Biochemist: The target is the chemoreceptor zinc-binding domain-containing protein from unclassified Achromatium. Here are the two chains.
Target sequence: MAVKHAFNASVAKLQHEMWKNKIITFLNGGPVPTEVSHRECQLGKWLYEEGGKEEYGSLPEMRHLEKEHTKFHDVIKQAIAMQQAGNEKEAWNLYESLKPLSKELLAIIDTLSNKLKQNKAS
Starting binder: MSLEEEIDQEIEELVEKKGKEIPNEEFARRAKRLIKRRAREHLKAFGPEEVEDEEIIELFRKLLREFIKLNIEMYRNIYLRMERKRKASQ

Co-folded model of the target and the binder:
Amino acid sequence: MAVKHAFNASVAKLQHEMWKNKIITFLNGGPVPTEVSHRECQLGKWLYEEGGKEEYGSLPEMRHLEKEHTKFHDVIKQAIAMQQAGNEKEAWNLYESLKPLSKELLAIIDTLSNKLKQNKAS
Amino acid sequence: MSLEEEIDQEIEELVEKKGKEIPNEEFARRAKRLIKRRAREHLKAFGPEEVEDEEIIELFRKLLREFIKLNIEMYRNIYLRMERKRKASQ
């Protein structure tokens, strides 16, 4: 499958920064976040539905992105589950762990974006 | 007006409009200031600086609007949680 859209680092980064805000809103009594799977965000759709992994999946940078992206969303799921189970202390601990994961994920998104731009320009 | 200036104006207008949903005038004023700063930081750090496909630009603008609304909701819930704790300690 050919890639339907170019990789959009701006959108991917902004959407993943929003996850920290969604979790802290929930922990403060806000709505339960939905669409929490790593396959449901814009990056996940690009990877698994729009050809990104099929086209670029052999790149080490893409494999690194997939690993860290899945880990980030797994921690999101765990934080929600802990809060719903009444373990507020662990839910807040998991929220704090999202901060370094977010920083790493955004850096990998930038690295991959630059790699893909270099390949197309050359 | 440049794309960045248009989005910056949109940030200002949307935060002022939705900021009315945050209880307590002083808390809302502080929250709005922080939300505008965060949204502008994202525009500077992640915004389209080149002519991009119109579809991608609109997707970024949509997500930034959602970011603002999410932050409005976040600060509203923070305030309400603080109020519940204050009443419980009385």
All structures and binding effects discussed here come from computation; none has been measured at the bench.

Biochemist: The first design carries two mutations on helix 3 of the binder, Glu55 to Gln and Glu66 to Asp. Glu55 only grazes the target's His5, and Glu66 only grazes its Met18. What happens?

Structural biologist: It ranks about level with the starting design, which stays as the incumbent. Gln55 has no lasting contact with the target, and Asp66 still just brushes Met18. Neither position had much contact to lose, which probably explains the flat result.

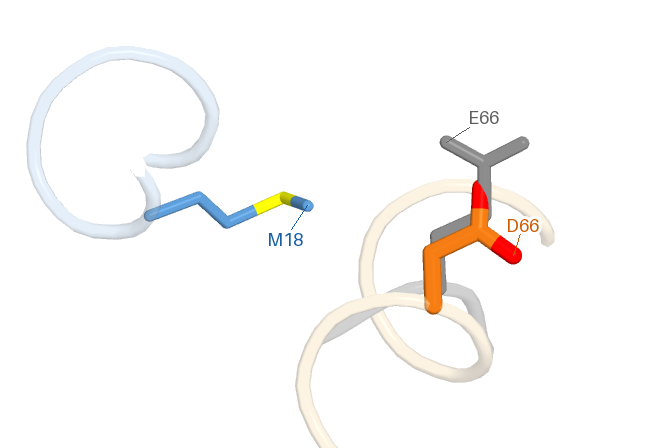
Close-up of Glu66 to Asp beside the target's Met18, with the old side chain gray, the new one orange and the target blue. These views use one predicted model apiece and draw its polar contacts as dashes; the text counts only contacts that most of the models share.

Biochemist: Now helix 2, with Arg38 to Lys and Ala45 to Leu. Arg38 lightly touches the target's Glu17 and Asn21, while Ala45 lightly touches its Lys13.

Structural biologist: This design ranks far higher and becomes the incumbent, so Lys38 and Leu45 are carried forward. Lys38 keeps only a light touch on Glu17. At position 45 the binder's backbone now hydrogen-bonds to the target's Ser10, and nearby Asp53 and Glu55 both gain hydrogen bonds to His5. The larger, greasier leucine may help settle this end of the interface, but the two mutations came together.

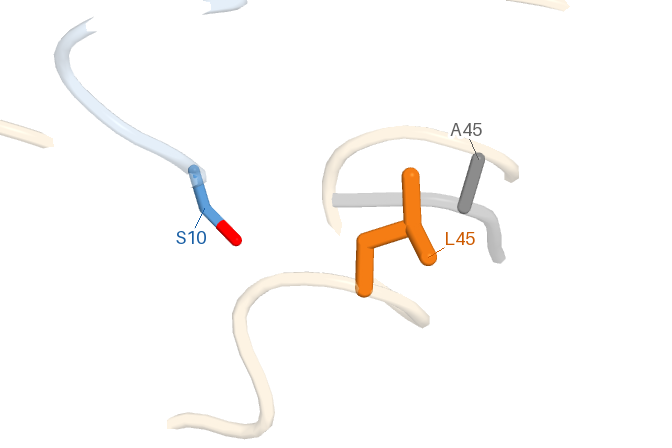
Close-up of Ala45 to Leu near the target's Ser10.

Biochemist: Next come two acids on helix 3, Ile56 to Glu and Leu59 to Glu. In the incumbent, Ile56 rests on the target's His5 and Asn8, and Leu59 on its Val11 and Gln42.

Structural biologist: There is no real change in rank, and the incumbent stays. Glu56 trades its packing for a hydrogen bond to Asn8, whereas Glu59 finds no steady partner. The new polar contact may offset some of the lost greasy ones, and this edge of the interface seems to tolerate charge.

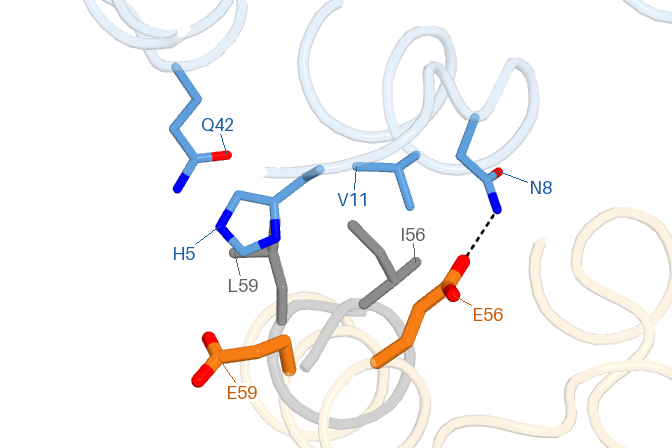
Close-up of Ile56 to Glu and Leu59 to Glu near the target's His5, Asn8, Val11 and Gln42.

Biochemist: Suppose Ile56 to Glu is paired with His42 to Phe on helix 2. His42 lies against the target's Leu14 and Glu17 and hydrogen-bonds to Glu17.

Structural biologist: That design also ranks about even, so the incumbent is kept. Phe42 gives up the hydrogen bond but covers Lys13, Leu14 and Glu17, and its backbone bonds to Ser10. Glu56 again hydrogen-bonds to Asn8, while Asp53 and Glu55 lose theirs to His5. Added greasy contact may be balancing lost polar contact.

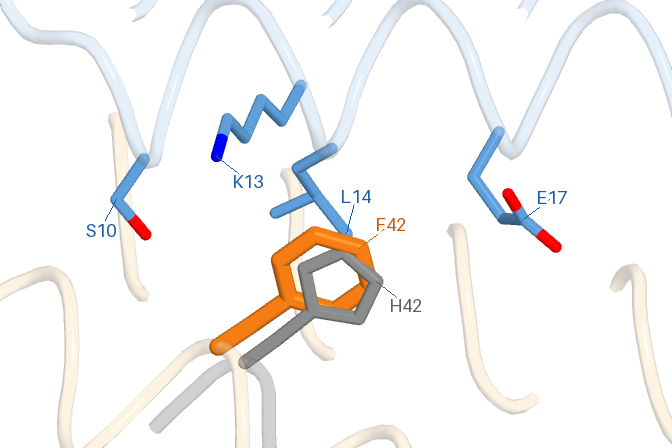
Close-up of His42 to Phe near the target's Ser10, Lys13, Leu14 and Glu17.

Biochemist: What about Leu45 to Ala with Ile78 to Val? The backbone at Leu45 bonds to the target's Ser10, and Ile78, far along helix 3, just touches its Asn28.

Structural biologist: The design ranks far lower, and the incumbent stands. Ala45 merely skims Lys13, and the hydrogen bonds from Asp53 and Glu55 to His5 disappear. Val78 actually sits more firmly on Asn28. Because Lys38 is still present here, the drop suggests that Leu45 matters more than Lys38 to the earlier gain, though the change at 78 leaves some doubt.

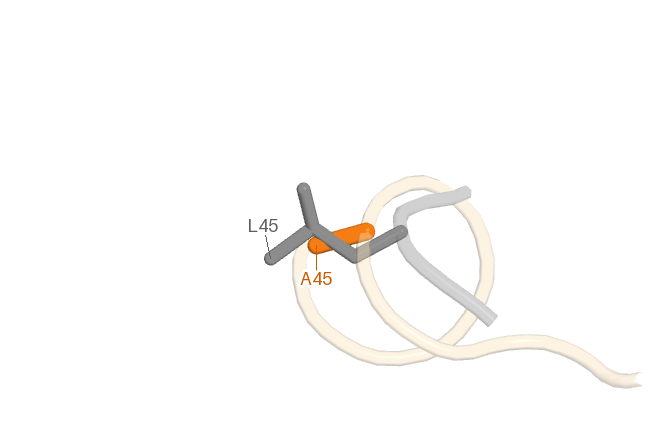
Close-up of Leu45 to Ala, with the old binder laid onto the new pose and no target residue close enough to be drawn.

Biochemist: Phe60 to Leu and Ile78 to Asn, then. Phe60 is mid-interface on helix 3, against the target's Val11 and Leu14; Ile78 has that light touch on Asn28.

Structural biologist: It is expected to be a much weaker binder, so nothing is carried forward. Leu60 keeps Val11 but loses Leu14, and Asn78 still only touches Asn28. Leucine is smaller than phenylalanine and has no ring, so it probably covers this greasy patch less well. The polar Asn78 could share the blame.

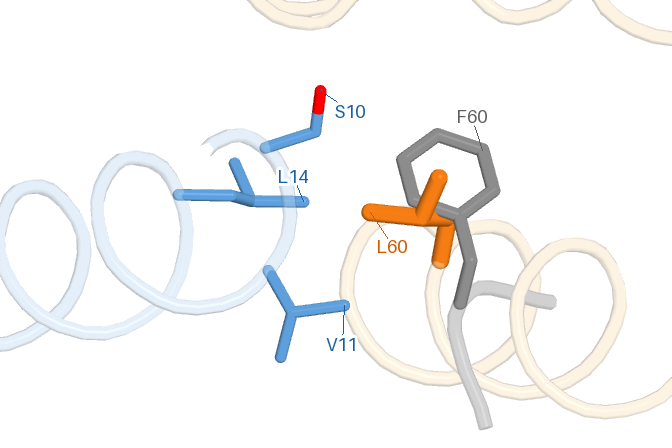
Close-up of Phe60 to Leu near the target's Ser10, Val11 and Leu14.

Biochemist: Leu59 to Thr and Phe67 to Tyr are next, both on helix 3. Leu59 leans on the target's Val11 and Gln42, Phe67 on its Leu14 and Met18.

Structural biologist: The rank hardly moves, and the incumbent remains. Thr59 makes only faint contact with the same two residues, while Tyr67 still covers Leu14 and Met18. Tyrosine keeps the aromatic ring, which may be why it is tolerated.

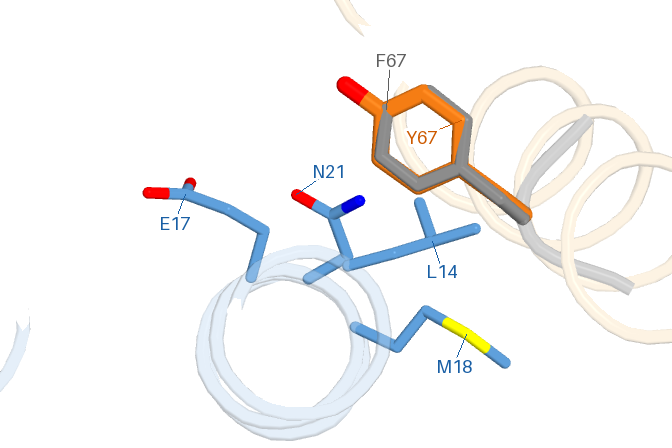
Close-up of Phe67 to Tyr near the target's Leu14, Glu17, Met18 and Asn21.

Biochemist: Further along helix 3, consider Glu73 to Leu with Asn77 to Asp. Glu73 contacts the target's Thr25 and Pro31, and Asn77 its Thr25 and Asn28.

Structural biologist: This one ranks lower, leaving the incumbent in place. Leu73 keeps Thr25 but not Pro31, and Asp77 has just a light touch on Asn28. Neighbors suffer too: Arg81 loses its salt bridge with the target's Glu88, and Arg84 its hydrogen bond to the backbone of Asn28. Those lost polar contacts are a plausible cause, but the two mutations can't be separated.

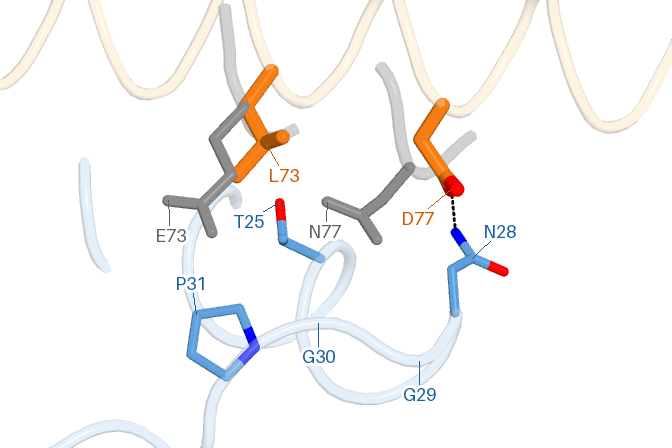
Close-up of Glu73 to Leu and Asn77 to Asp near the target's Thr25, Asn28, Gly29, Gly30 and Pro31.

Biochemist: Val51 to Leu sits in a binder loop, and Asn71 to Glu on helix 3. Val51 barely meets the target's Asn8, and Asn71 barely meets its Asn21.

Structural biologist: The design ranks far lower, and the incumbent is unchanged. Leu51 has no steady contact. Glu71 gains a hydrogen bond to Asn21, yet Met74, Asn77 and Arg81 each lose a contact nearby. One new hydrogen bond evidently doesn't rescue the design, and the contacts don't fully explain so large a fall.

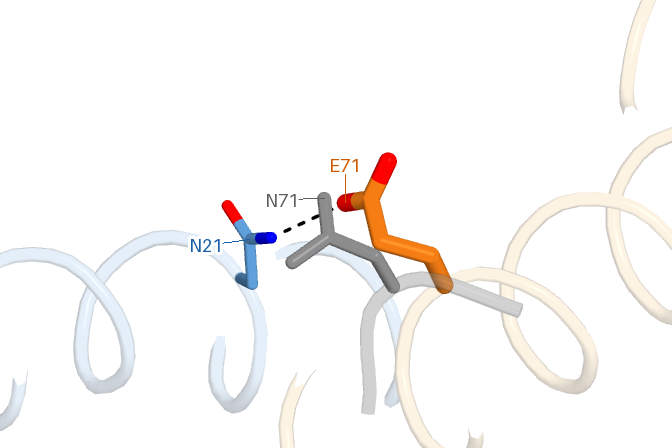
Close-up of Asn71 to Glu near the target's Asn21.

Biochemist: Here Phe67 to Tyr returns, now with His42 to Pro. His42 packs against the target's Leu14 and Glu17 and hydrogen-bonds to Glu17; Phe67 covers Leu14 and Met18.

Structural biologist: It ranks lower, and the incumbent holds. Pro42 keeps Leu14 but loses Glu17 altogether, whereas Tyr67 keeps its contacts and adds Glu17. Since Tyr67 was level in its other pairing, Pro42 is the likelier problem; proline often disturbs a helix.

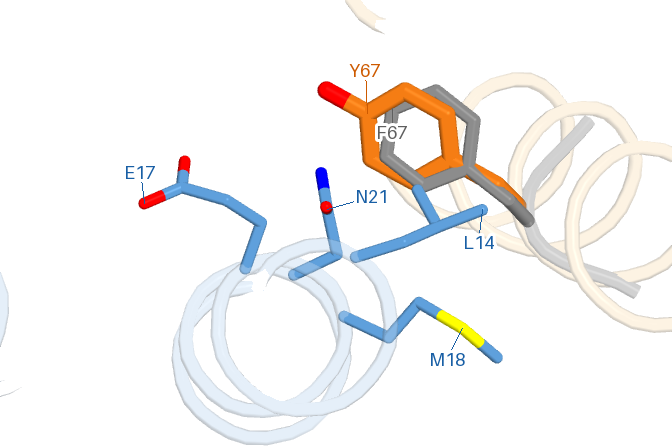
Close-up of Phe67 to Tyr near the target's Leu14, Glu17, Met18 and Asn21.

Biochemist: And His42 to Tyr, alongside Ile56 to Glu? The old His42 contacts are as before, and Ile56 rests on the target's His5 and Asn8.

Structural biologist: The predicted drop is large, and the incumbent stays. Tyr42 still lies on Leu14 and Glu17 but lacks histidine's hydrogen bond, and Glu56 bonds to Asn8. The same Glu56 paired with Phe42 ranked level, so the difference lies in Tyr42. Its extra hydroxyl may sit poorly there, though the contacts don't show why.

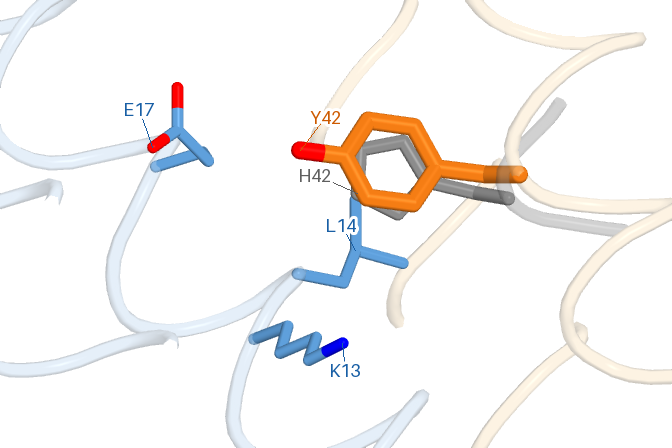
Close-up of His42 to Tyr near the target's Lys13, Leu14 and Glu17.

Biochemist: Let's return to position 60 with Phe60 to Arg, plus Ile78 to Thr. Phe60 covers the target's Val11 and Leu14, and Ile78 lightly touches Asn28.

Structural biologist: This design also ranks far lower, so the incumbent is retained. Arg60 reaches Ser10 and Val11 but not Leu14, and Thr78 has no steady contact. A charged side chain probably suits this greasy patch poorly, although position 78 changed as well.

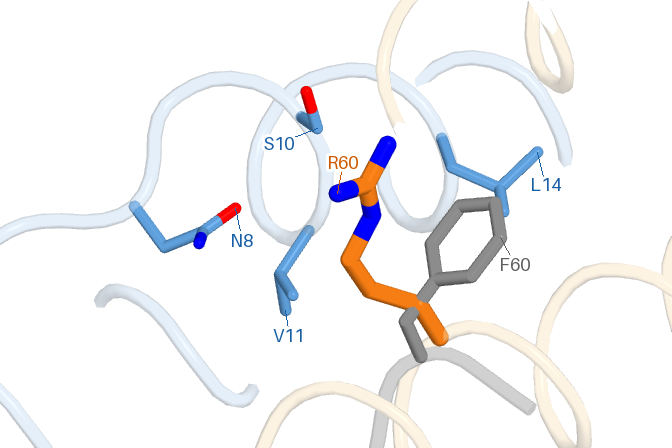
Close-up of Phe60 to Arg near the target's Asn8, Ser10, Val11 and Leu14.

Biochemist: Two tyrosines on helix 3 now, Leu70 to Tyr and Glu73 to Tyr. Leu70 sits on the target's Met18 and Lys22, Glu73 on its Thr25 and Pro31.

Structural biologist: Expect a far weaker binder; the incumbent stays. Tyr70 swaps Met18 for Thr25 while keeping Lys22, and Tyr73 adds Gly30 to its old partners. Meanwhile Asn77, Arg81 and Arg84 all lose contacts around Thr25 and Asn28. Two bulky rings may be crowding their neighbors.

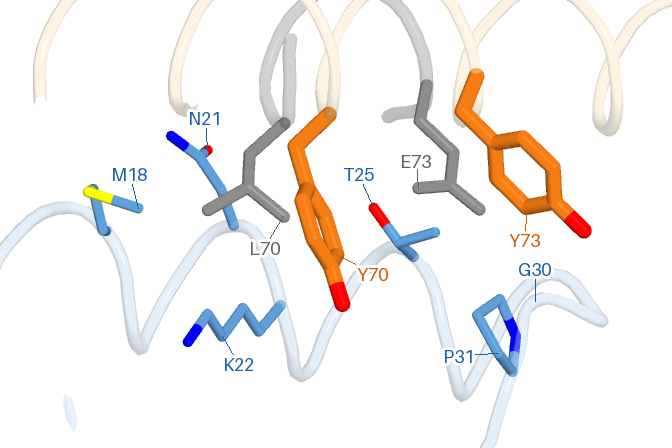
Close-up of Leu70 to Tyr and Glu73 to Tyr near the target's Met18, Asn21, Lys22, Thr25, Gly30 and Pro31.

Biochemist: How do Leu59 to Val and Phe67 to Leu do? Leu59 contacts the target's Val11 and Gln42; Phe67 contacts Leu14 and Met18.

Structural biologist: Together they rank lower, and the incumbent is kept. Val59 holds Val11 but not Gln42, and Leu67 holds Met18, gains Asn21 and loses Leu14. Position 59 tolerated both Glu and Thr, so the missing ring at 67 is the likelier cause.

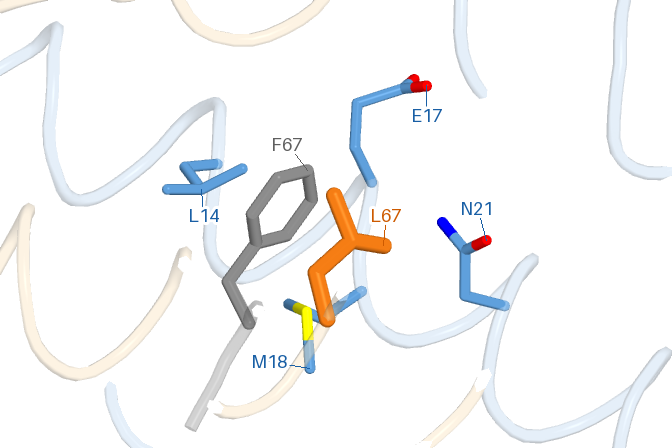
Close-up of Phe67 to Leu near the target's Leu14, Glu17, Met18 and Asn21.

Biochemist: Phe67 to Trp keeps a ring there. It comes with Val51 to Gln in the loop, where Val51 barely meets the target's Asn8. Phe67 has the same two partners, Leu14 and Met18.

Structural biologist: The design falls far down the ranking, and the incumbent remains. Trp67 keeps both partners, and Glu55 even gains a salt bridge with the target's Lys4, but Gln51 has no steady contact. Tryptophan may simply be too large here. The contacts don't settle it, and Gln51 may contribute.

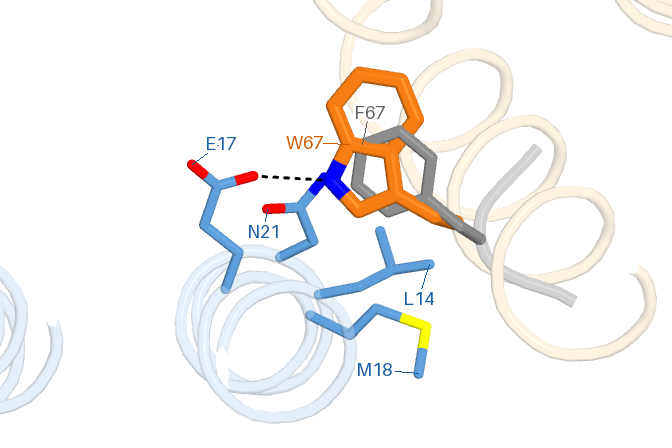
Close-up of Phe67 to Trp near the target's Leu14, Glu17, Met18 and Asn21.

Biochemist: Then Phe67 to Met, with Arg81 to Lys further along helix 3. Arg81 lies against the target's Asn28 and Trp92 and forms a salt bridge with its Glu88; Phe67 is on Leu14 and Met18.

Structural biologist: It ranks far lower, and the incumbent stands. Met67 keeps only Met18, and Lys81 makes no steady contact, despite still being positively charged. Losing the salt bridge and the aromatic ring together probably hurts, but their shares are unknown.

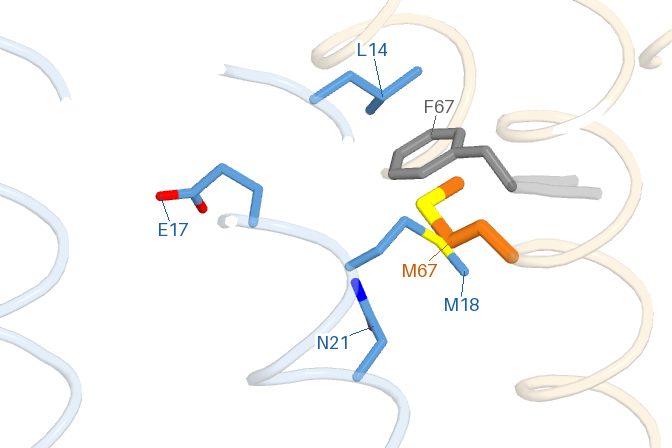
Close-up of Phe67 to Met near the target's Leu14, Glu17, Met18 and Asn21.

Biochemist: Leu45 to Ile and Asn77 to Ala. The backbone at Leu45 bonds to the target's Ser10, and Asn77 rests on its Thr25 and Asn28.

Structural biologist: This design ranks higher and replaces the incumbent. Ile45 only brushes Ser10, and the hydrogen bonds from Asp53 and Glu55 to His5 are gone. Ala77 keeps Thr25 without Asn28, while Ile56 gains Ala6 and Leu59 gains His5. A small, nonpolar residue may suit position 77, but the credit can't be divided.

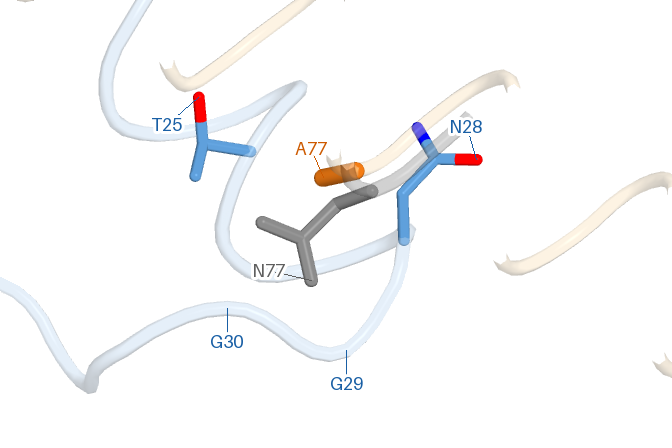
Close-up of Asn77 to Ala near the target's Thr25, Asn28, Gly29 and Gly30.

Biochemist: So which design is the overall best?

Structural biologist: That last one, with Lys38, Ile45 and Ala77. It ranks far higher than the starting design.
Best design: MSLEEEIDQEIEELVEKKGKEIPNEEFARRAKRLIKRKAREHLKIFGPEEVEDEEIIELFRKLLREFIKLNIEMYRAIYLRMERKRKASQ

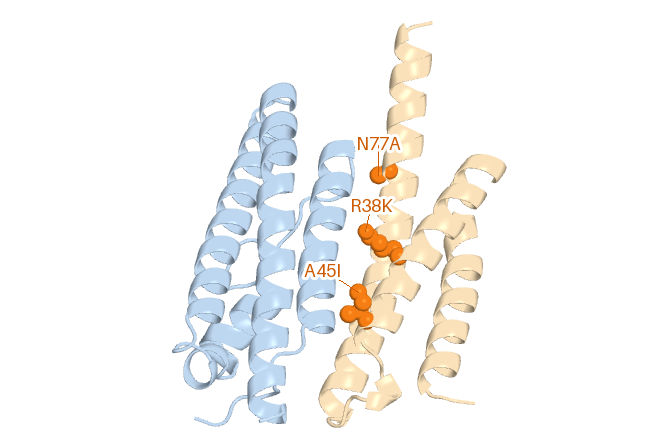
The whole final complex, with the target pale blue, the binder pale orange, and the side chains that differ from the start as orange spheres.

Biochemist: What does this target want from a binder?

Structural biologist: The predictions favor a greasy stripe on helix 3, with Phe60, Leu63, Leu64 and Phe67 covering the target's Val11, Leu14 and Met18. Keep an aromatic ring of moderate size at 67: Tyr can match Phe, while the designs with Leu, Met or Trp all rank lower. Phe also looks best at 60, though both replacements came with changes at 78. Leu63 and Leu64 were never varied.

On helix 2, position 45 favors a branched, greasy side chain, Leu or Ile, over Ala. His or Phe serves at 42; Tyr and probably Pro are best avoided.

Toward the far end of helix 3, Arg81 appears worth keeping for its salt bridge with the target's Glu88, and a small residue such as Ala is favored at 77. Avoid Leu or Tyr at 73, Tyr at 70 and Asp at 77, with the caution that these were tested only in combination. Positions 56 and 59 are more forgiving, and even Glu is tolerated there. And don't judge by a single new contact: several designs gain a hydrogen bond or salt bridge and still rank far lower.